# A minibinder against a DUF58 domain-containing protein

The target was a DUF58 domain-containing protein, possibly just one domain of it. Its site combined hydrophobic strand residues, several loops and a pair of helical arginines.

Target sequence: MATVTFRDETATGKPIEEFMLPDLPENISARELVRLRVREEVARYNAAPSPRFNGLVRPVDAEVELNGYRMDAKRRIDWEKQADAAERAFRRNGFLLLVGERQVDDLSEMIDLTVDPVVSFIKLVPLVGG

Starting binder, 73 residues: DANKERVIRNLGRSFRKALRQYRADRRAGASKEVLDEDRIRLENLAVNILLHAPPGLKEFVRAAMKEVFEDAQ

A model of the two together, with the target as the first chain:
């Protein structure tokens, strides 16, 4: 099993956020890696909802703001819908995905996690959800 | 700074790939739907390049996007 450090960066390479997710398969598709990253951020948001969601992609019906997405404070996010939106955003170049220093540009690419890599999501402006 | 330069290199790489895909699809007579998706992929990268990249890459992207939008007319 592997541990991954997920790191979000701006389009100029500035750090936004970082978290670790343990117990991942040692070999995984980019698609599944993106979906797991999204599931974790949604679970963290749903456990303590706030007016702003700082996730990878815009939730349905959320307004885009400079520093995130405006949310109804009572709203929970469906992680599967969010993960589907993230896959669509990836295919449309809404964010760039790097594993270590290597850019991944195909969701079907298999990724070796045995070295406990840093996986970087470079969030582009404007961010396109769903 | 080194992080910004890294991002710009990756943006440039992605843009050139997306442009090659657009041109190949155009040449093959791809549907309007396919070409619209290619244009979206290019536009998303272009916005970020035009905001952040050095002049040479910006000028390349401007010329490429002019071609892309003129083809759409």
């Amino acid at each position: 099993m592997a541990t991954v450090t997920f790191r979000d960066e701006t389009a100029t390479g500035k750090p936004i956020e970082e978290f670790m997710l343990p117990d991942l398969p040692e070999n995984i598709s980019a698609r599944e890696l993106v979906r797991l990253r999204v599931r974790e951020e949604v679970a963290r948001y749903n456990a303590a909802p706030s007016p702003r969601f700082n996730g990878l992609v815009r939730p349905v019906d959320a307004e885009v703001e400079l520093n995130g997405y405006r949310m109804d404070a009572k709203r929970r996010i469906d992680w599967e819908k969010q993960a589907d939106a993230a896959e669509r955003a990836f295919r449309r170049n809404g964010f760039l995905l790097l594993v270590g220093e290597r850019q991944v540009d195909d969701l079907s690419e298999m990724i070796d996690l045995t070295v406990d890599p840093v996986v970087s999501f470079i969030k582009l402006v404007p961010l396109v959800g769903g | 700074d080194a992080n910004k330069e890294r991002v710009i290199r990756n943006l440039g790489r992605s843009f050139r790939k997306a442009l090659r895909q657009y041109r190949a699809d155009r040449r093959a007579g791809a549907s309007k739907e396919v070409l619209d998706e290619d244009r979206i992929r290019l536009e998303n990268l272009a916005v970020n390049i035009l905001l952040h990249a050095p002049p040479g890459l910006k000028e390349f992207v401007r010329a490429a996007m002019k071609e892309v939008f003129e083809d759409a007319q």

The binder met the site mainly with its first two helices. All structures and outcomes here were computed, and none was tested by experiment. A script chose the edits, and each mutant was made from and compared with the incumbent, the best design up to that point.

## Around the target's Glu9, Ala11 and Leu124

R6T ranked far lower than the starting design. Arg6, on the binder's first helix, had formed a salt bridge with the target's Glu9, whereas threonine only grazed the target's Leu98 and Glu101. A short, neutral side chain probably lacked both the reach and the charge for this position.

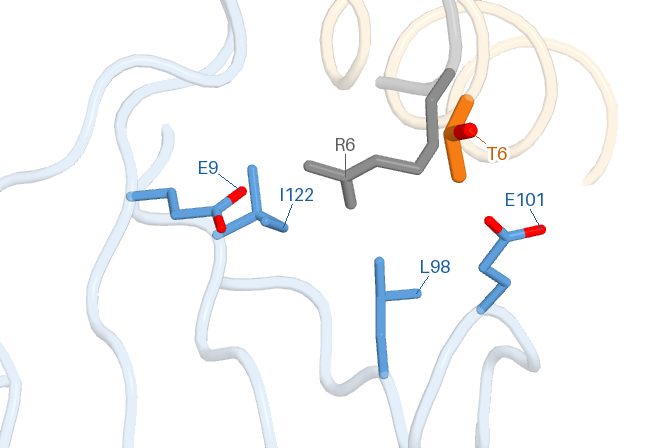
R6T near the target's Glu9, Leu98 and Glu101, with the old side chain gray, the new one orange and target residues blue. In every panel, a dashed line is a polar contact in that particular model; some don't hold up in repeat predictions, and the text doesn't count them.

With N48R, on the second helix, the modelled interface deteriorated sharply. The binder's Asn48 had rested against the target's Leu124 and Val125 and hydrogen-bonded to the Val125 backbone. Arginine lay against the target's Ala11 and Leu124 without that bond, and the binder's Lys4 lost its packing on the target's Thr12. A long, charged side chain seemed poorly suited to this nonpolar patch.

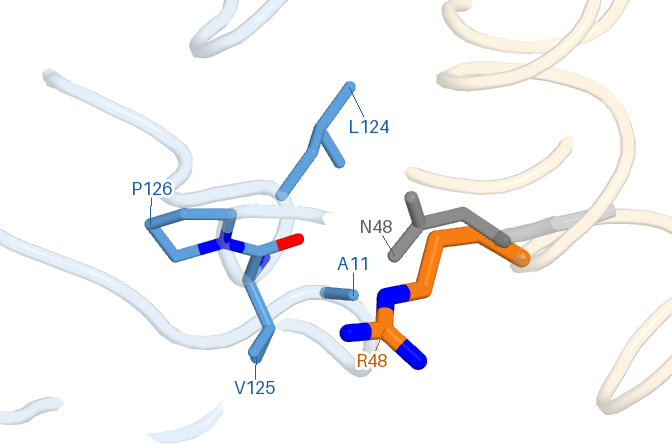
N48R beside the target's Ala11, Leu124 and Val125.

L11I came out ahead in the prediction and became the incumbent. Both side chains sat against the target's Leu96 and Leu124, so the gain had no obvious local cause. Isoleucine may have subtly reseated the first helix, since the binder's Val7 now reached the target's Gly13 and its Asn10 made a backbone hydrogen bond with the target's Gln103.

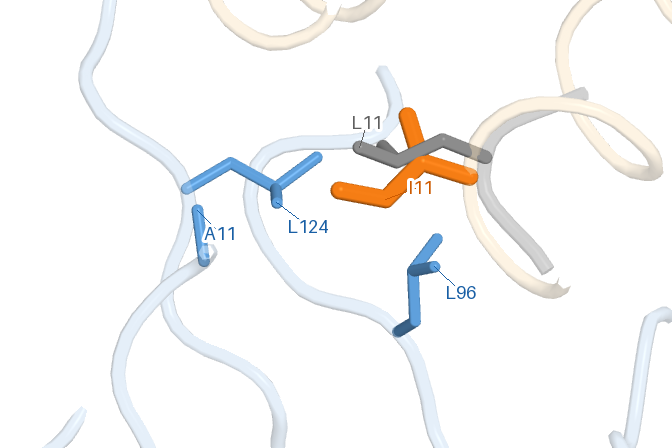
L11I with the target's Ala11, Leu96 and Leu124.

The mutant carrying V7Q and H52V ranked about level with the incumbent, which stayed. Glutamine kept valine's contacts with the target's Ala11, Gly13 and Ile122, added Thr12, and hydrogen-bonded to Glu9 and the Thr10 backbone. On the binder's second helix, Val52 met the target's Thr12 as histidine had. The extra hydrogen bonds brought no net gain.

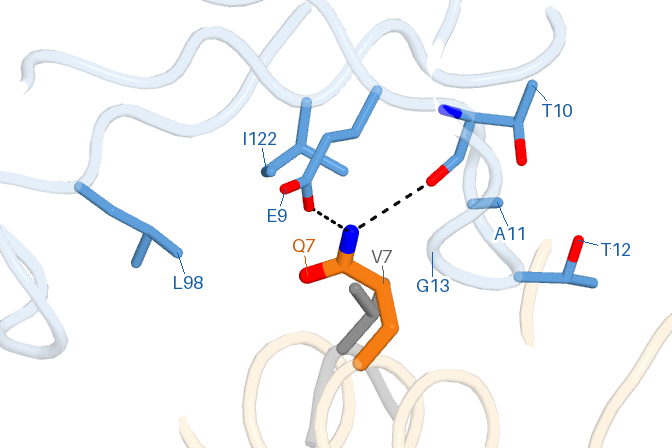
V7Q among the target's Glu9, Thr10, Ala11 and Ile122.

R6A with N10S was computed to be strongly unfavorable. Alanine made no lasting target contact, and serine only brushed the target's Leu96, Leu98 and Gln103, losing asparagine's backbone hydrogen bond with Gln103. The effects could not be separated, but a large drop again accompanied loss of the salt bridge to the target's Glu9.

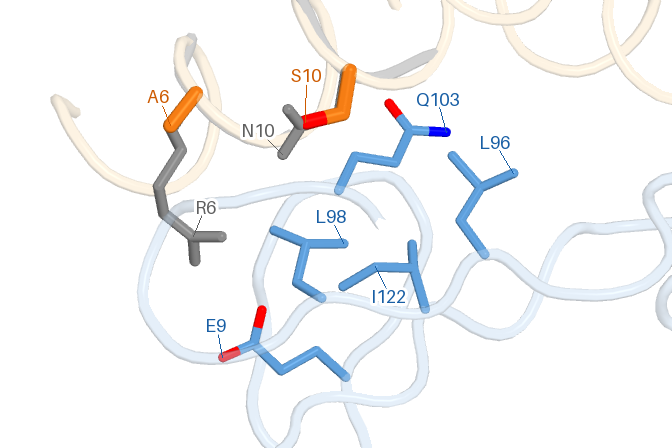
N10S and R6A near the target's Glu9, Leu98 and Gln103.

V7I plus I11V came out behind in the prediction. The binder's Ile7 held on to the target's Ala11 and Ile122 but lost Gly13, while the smaller Val11 hardly reached the target's Leu96 and Leu124. The binder's Asn10 also lost its hydrogen bond to the target's Gln103. Either edit might have unsettled the helix.

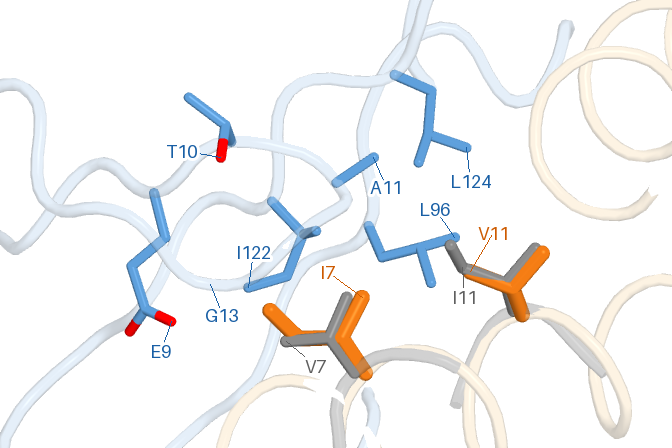
V7I and I11V facing the target's Ala11, Leu96, Ile122 and Leu124.

## The charged rim and the Thr12 loop

E37A and E43K, both on the second helix, together ranked lower. The binder's Glu37 had paired with the target's Arg92 and its Glu43 had leaned on the target's Leu127, but neither replacement kept a stable contact. The binder's Asn10 also drew away from the target's Gln103. Removing two acids and adding a lysine may have suited the nearby target arginines poorly.

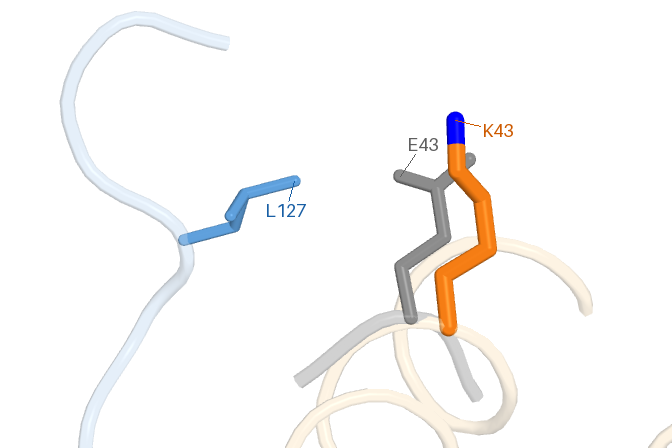
E43K near the target's Leu127.

The modelled interface improved with N3D and I8M, and both edits were carried forward. The binder's Asp3 lay against the target's Gly13 as asparagine had, and its Met8, like isoleucine, only skimmed the target's Ala11. The contacts did not explain the gain, although an aspartate near the start of a helix can stabilize it.

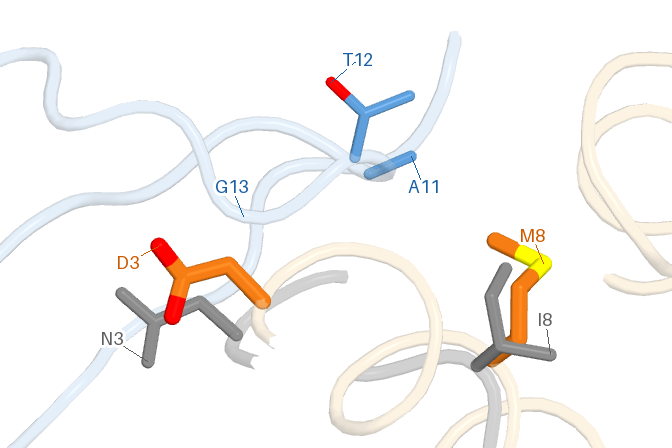
N3D and I8M beside the target's Ala11, Thr12 and Gly13.

R13Y left the ranking essentially unchanged and was not kept. Tyrosine preserved arginine's packing against the target's Gln103 and replaced the salt bridge to Asp105 with a hydrogen bond. A positive charge therefore appeared dispensable at this position on the first helix.

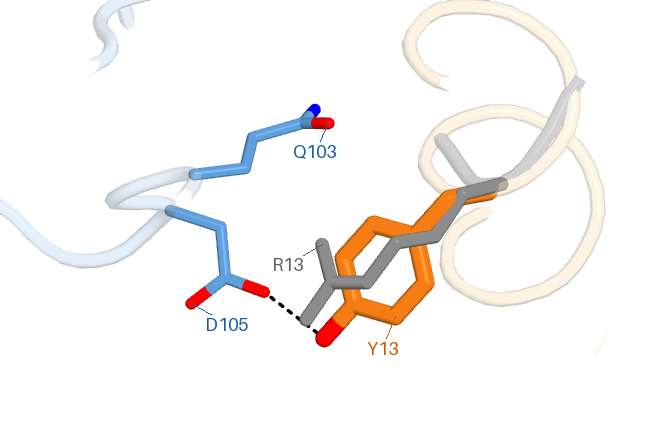
R13Y with the target's Gln103 and Asp105.

The K4R and V7I mutant was computed to be unfavorable. Arginine stayed against the target's Thr12 but lacked the backbone-to-backbone hydrogen bond that the binder's Lys4 had made there. Isoleucine met the target's Ala11 and Ile122 as valine had, while the binder's Asn10 and Arg13 lost contacts with the target's Gln103. Both mutants containing V7I had fallen behind, suggesting an awkward fit, though that edit was never tested alone.

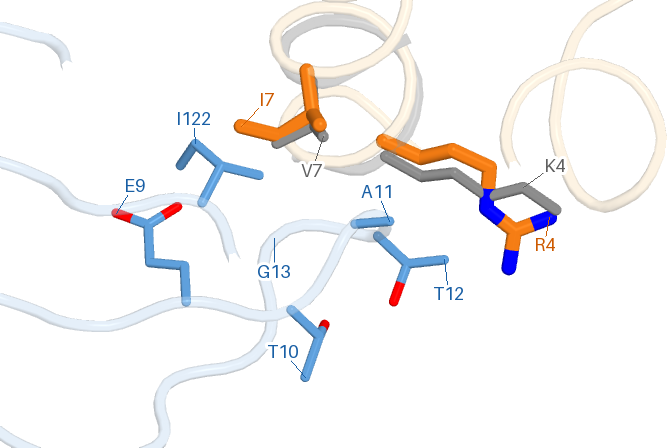
V7I and K4R along the target's Ala11, Thr12 and Ile122.

K4L with V7T came out even in the prediction, leaving the incumbent in place. The binder's Leu4 also touched the target's Thr12 without the backbone bond, and its Thr7 extended valine's contacts to the target's Thr12 and Gly13. New second-helix contacts with the target's Asn93 and Leu124 may have offset first-helix losses at the target's Gln103 and Asp105.

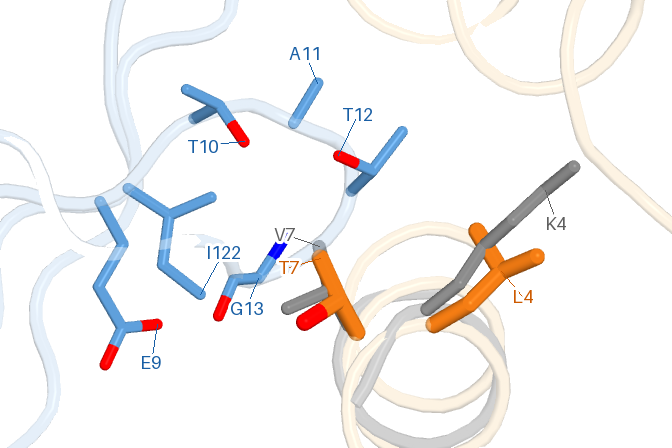
V7T and K4L along the target's Ala11, Thr12, Gly13 and Ile122.

## Around the target's Leu96 and Gln103

R13V combined with L45F ranked much lower. Valine gave up the salt bridge to the target's Asp105 and scarcely met Gln103. On the second helix, phenylalanine extended leucine's contact with the target's Asn93 to Leu96 and Leu124. The salt bridge had already proved expendable, so crowding by the ring or valine's weak helix preference seemed likelier causes, though neither was isolated.

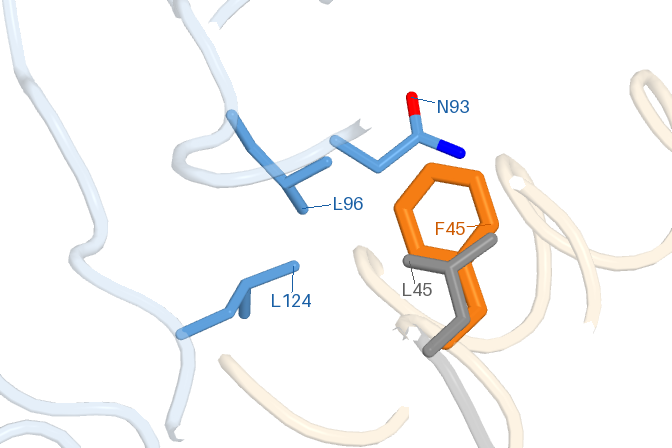
L45F against the target's Asn93, Leu96 and Leu124.

N10Y and N48P together ranked higher, giving a new incumbent. Where the binder's Asn10 had made a backbone hydrogen bond with the target's Gln103, tyrosine lay against the target's Leu98 and Gln103 and hydrogen-bonded to both the side chain and backbone of Glu101. Proline traded asparagine's contacts with the target's Val125 for packing on Ala11, while keeping Leu124. The binder's Arg13 lost its salt bridge to the target's Asp105.

A ring with a polar tip plausibly suited the mixed surface at binder position 10, and compact, nonpolar proline the patch where arginine had fared badly. Neither edit could be credited alone.

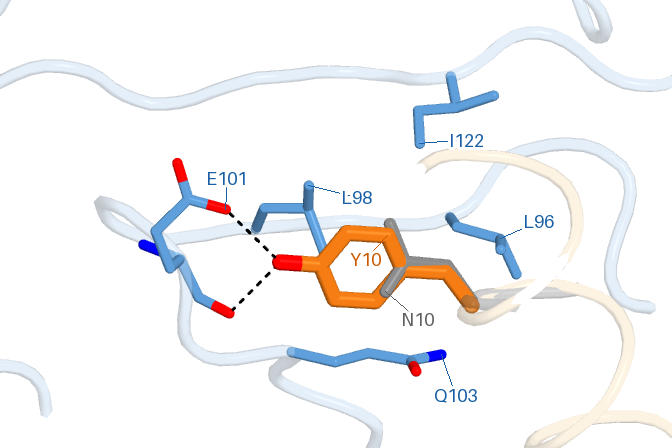
N10Y among the target's Leu98, Glu101 and Gln103.

With I11T the modelled interface held roughly steady, and the edit was dropped. Isoleucine had been resting on the target's Leu124, whereas threonine only grazed Leu96 and Leu124. Some second-helix packing was lost too, so in this background a snug hydrophobic fit at binder position 11 appeared optional.

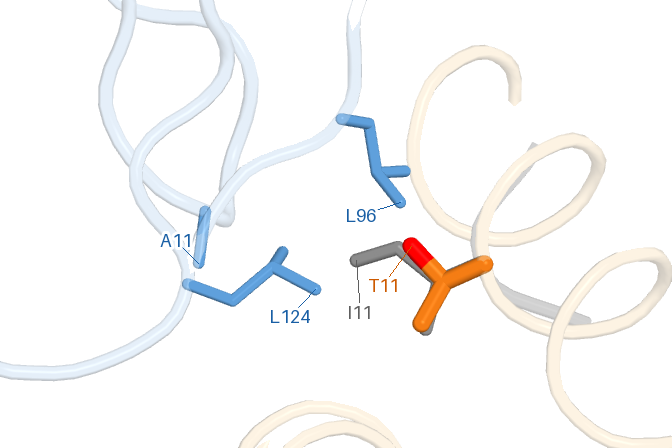
I11T near the target's Ala11, Leu96 and Leu124.

I11L plus D71Q was computed to be about neutral and was not adopted. Leucine added the target's Leu96 to isoleucine's Leu124 contact, while the binder's Leu45 lost touch with that same Leu124. Position 71, on the binder's third helix, had no steady contact in either form. Isoleucine's earlier advantage may have depended on the surrounding residues.

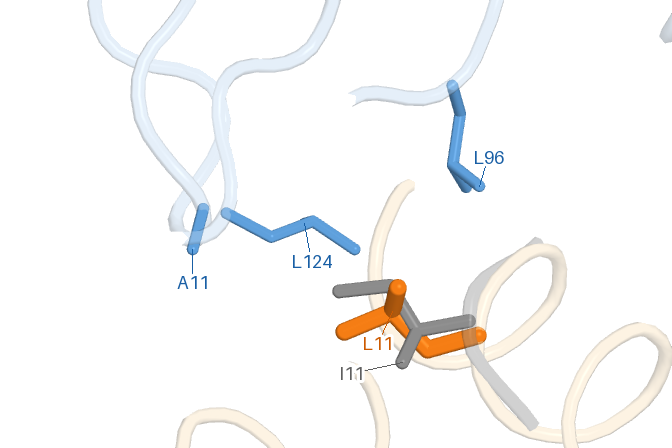
I11L with the target's Ala11, Leu96 and Leu124.

## The Thr12 loop, the Arg92 helix and the binder's outer surface

The mutant with V7A and E43G ranked alongside the incumbent without displacing it. Alanine exchanged valine's contacts with the target's Ala11 and Ile122 for one with Thr12. The binder's Glu43 by then had no lasting target contact, and neither did glycine. Valine's packing thus looked nonessential.

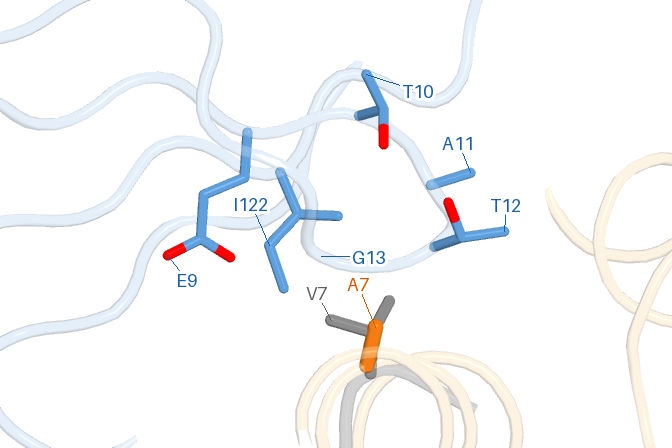
V7A near the target's Ala11, Thr12 and Ile122.

D3Q with E37W came out neither ahead nor behind in the prediction, and the incumbent remained. Glutamine sat against the target's Gly13 as aspartate had. Tryptophan replaced the salt bridge to the target's Arg92 with packing on Arg91 and Arg92, which may have compensated, since aromatic rings interact well with arginine.

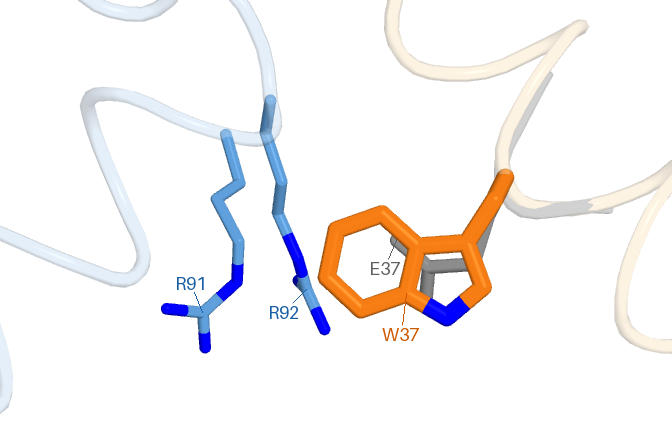
E37W beside the target's Arg91 and Arg92.

D3N and E37Q likewise made little difference to the modelled interface and were set aside. Asparagine kept the contact with the target's Gly13. Glutamine lost the bridge to the target's Arg92, while the binder's Arg41 gained a hydrogen bond to the target's Arg91 backbone. Neither acid seemed necessary here, which cautioned against attributing the earlier gain to N3D or the earlier loss to E37A alone.

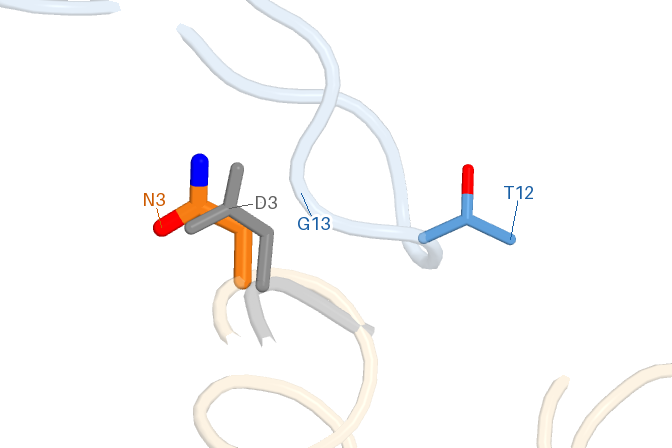
D3N next to the target's Thr12 and Gly13.

K32P with A53G was computed to be roughly neutral, so neither edit was retained. These binder positions, in the second helix and the loop after it, made no stable target contact before or after. The binder's Tyr10 lost its hydrogen bond to the side chain of the target's Glu101 at no evident cost.

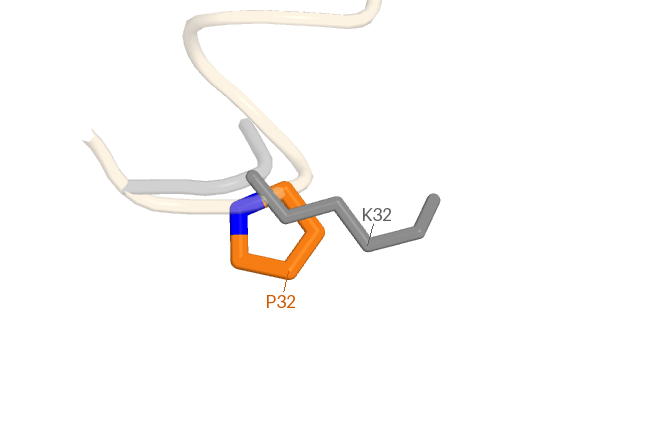
K32P, with no target residue close enough to be drawn.

## The resulting design

The best design overall carried N3D, I8M, N10Y, L11I and N48P. It ranked far higher than the start, and its interface was predicted with confidence.

Final sequence: DADKERVMRYIGRSFRKALRQYRADRRAGASKEVLDEDRIRLENLAVPILLHAPPGLKEFVRAAMKEVFEDAQ

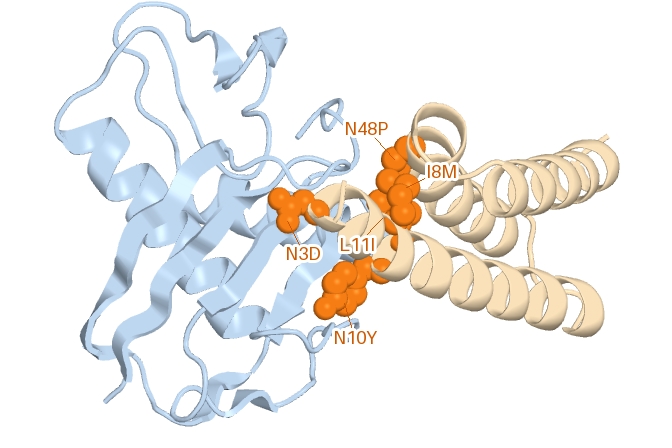
The whole final complex, with the target pale blue, the binder pale orange and the side chains that differ from the start as orange spheres.

## What this target wants from a binder

The predictions most clearly favored arginine at binder position 6, paired with the target's Glu9. They also favored the combination of a hydrogen-bonding aromatic at binder position 10, across the target's Leu98, Glu101 and Gln103, with compact, nonpolar proline at 48, against the target's Ala11 and Leu124. Isoleucine suited binder position 11, although leucine and threonine were later tolerated. Valine served at position 7, with glutamine, threonine and alanine each accepted within double mutants.

The binder's Ser14 and Lys17 engaged the target's Gln103 and Asp105, and its Ile40, Arg41 and Asn44 held the target's Arg91 to Asn93 stretch. These binder positions were never edited, so their importance remained untested. Salt bridges from binder positions 13 and 37 appeared replaceable.

The predictions argued against short, neutral side chains at binder position 6 and arginine at 48. Less certainly, they disfavored isoleucine at 7 and the pairs R13V with L45F and E37A with E43K. Additional contacts did not reliably improve the modelled interface.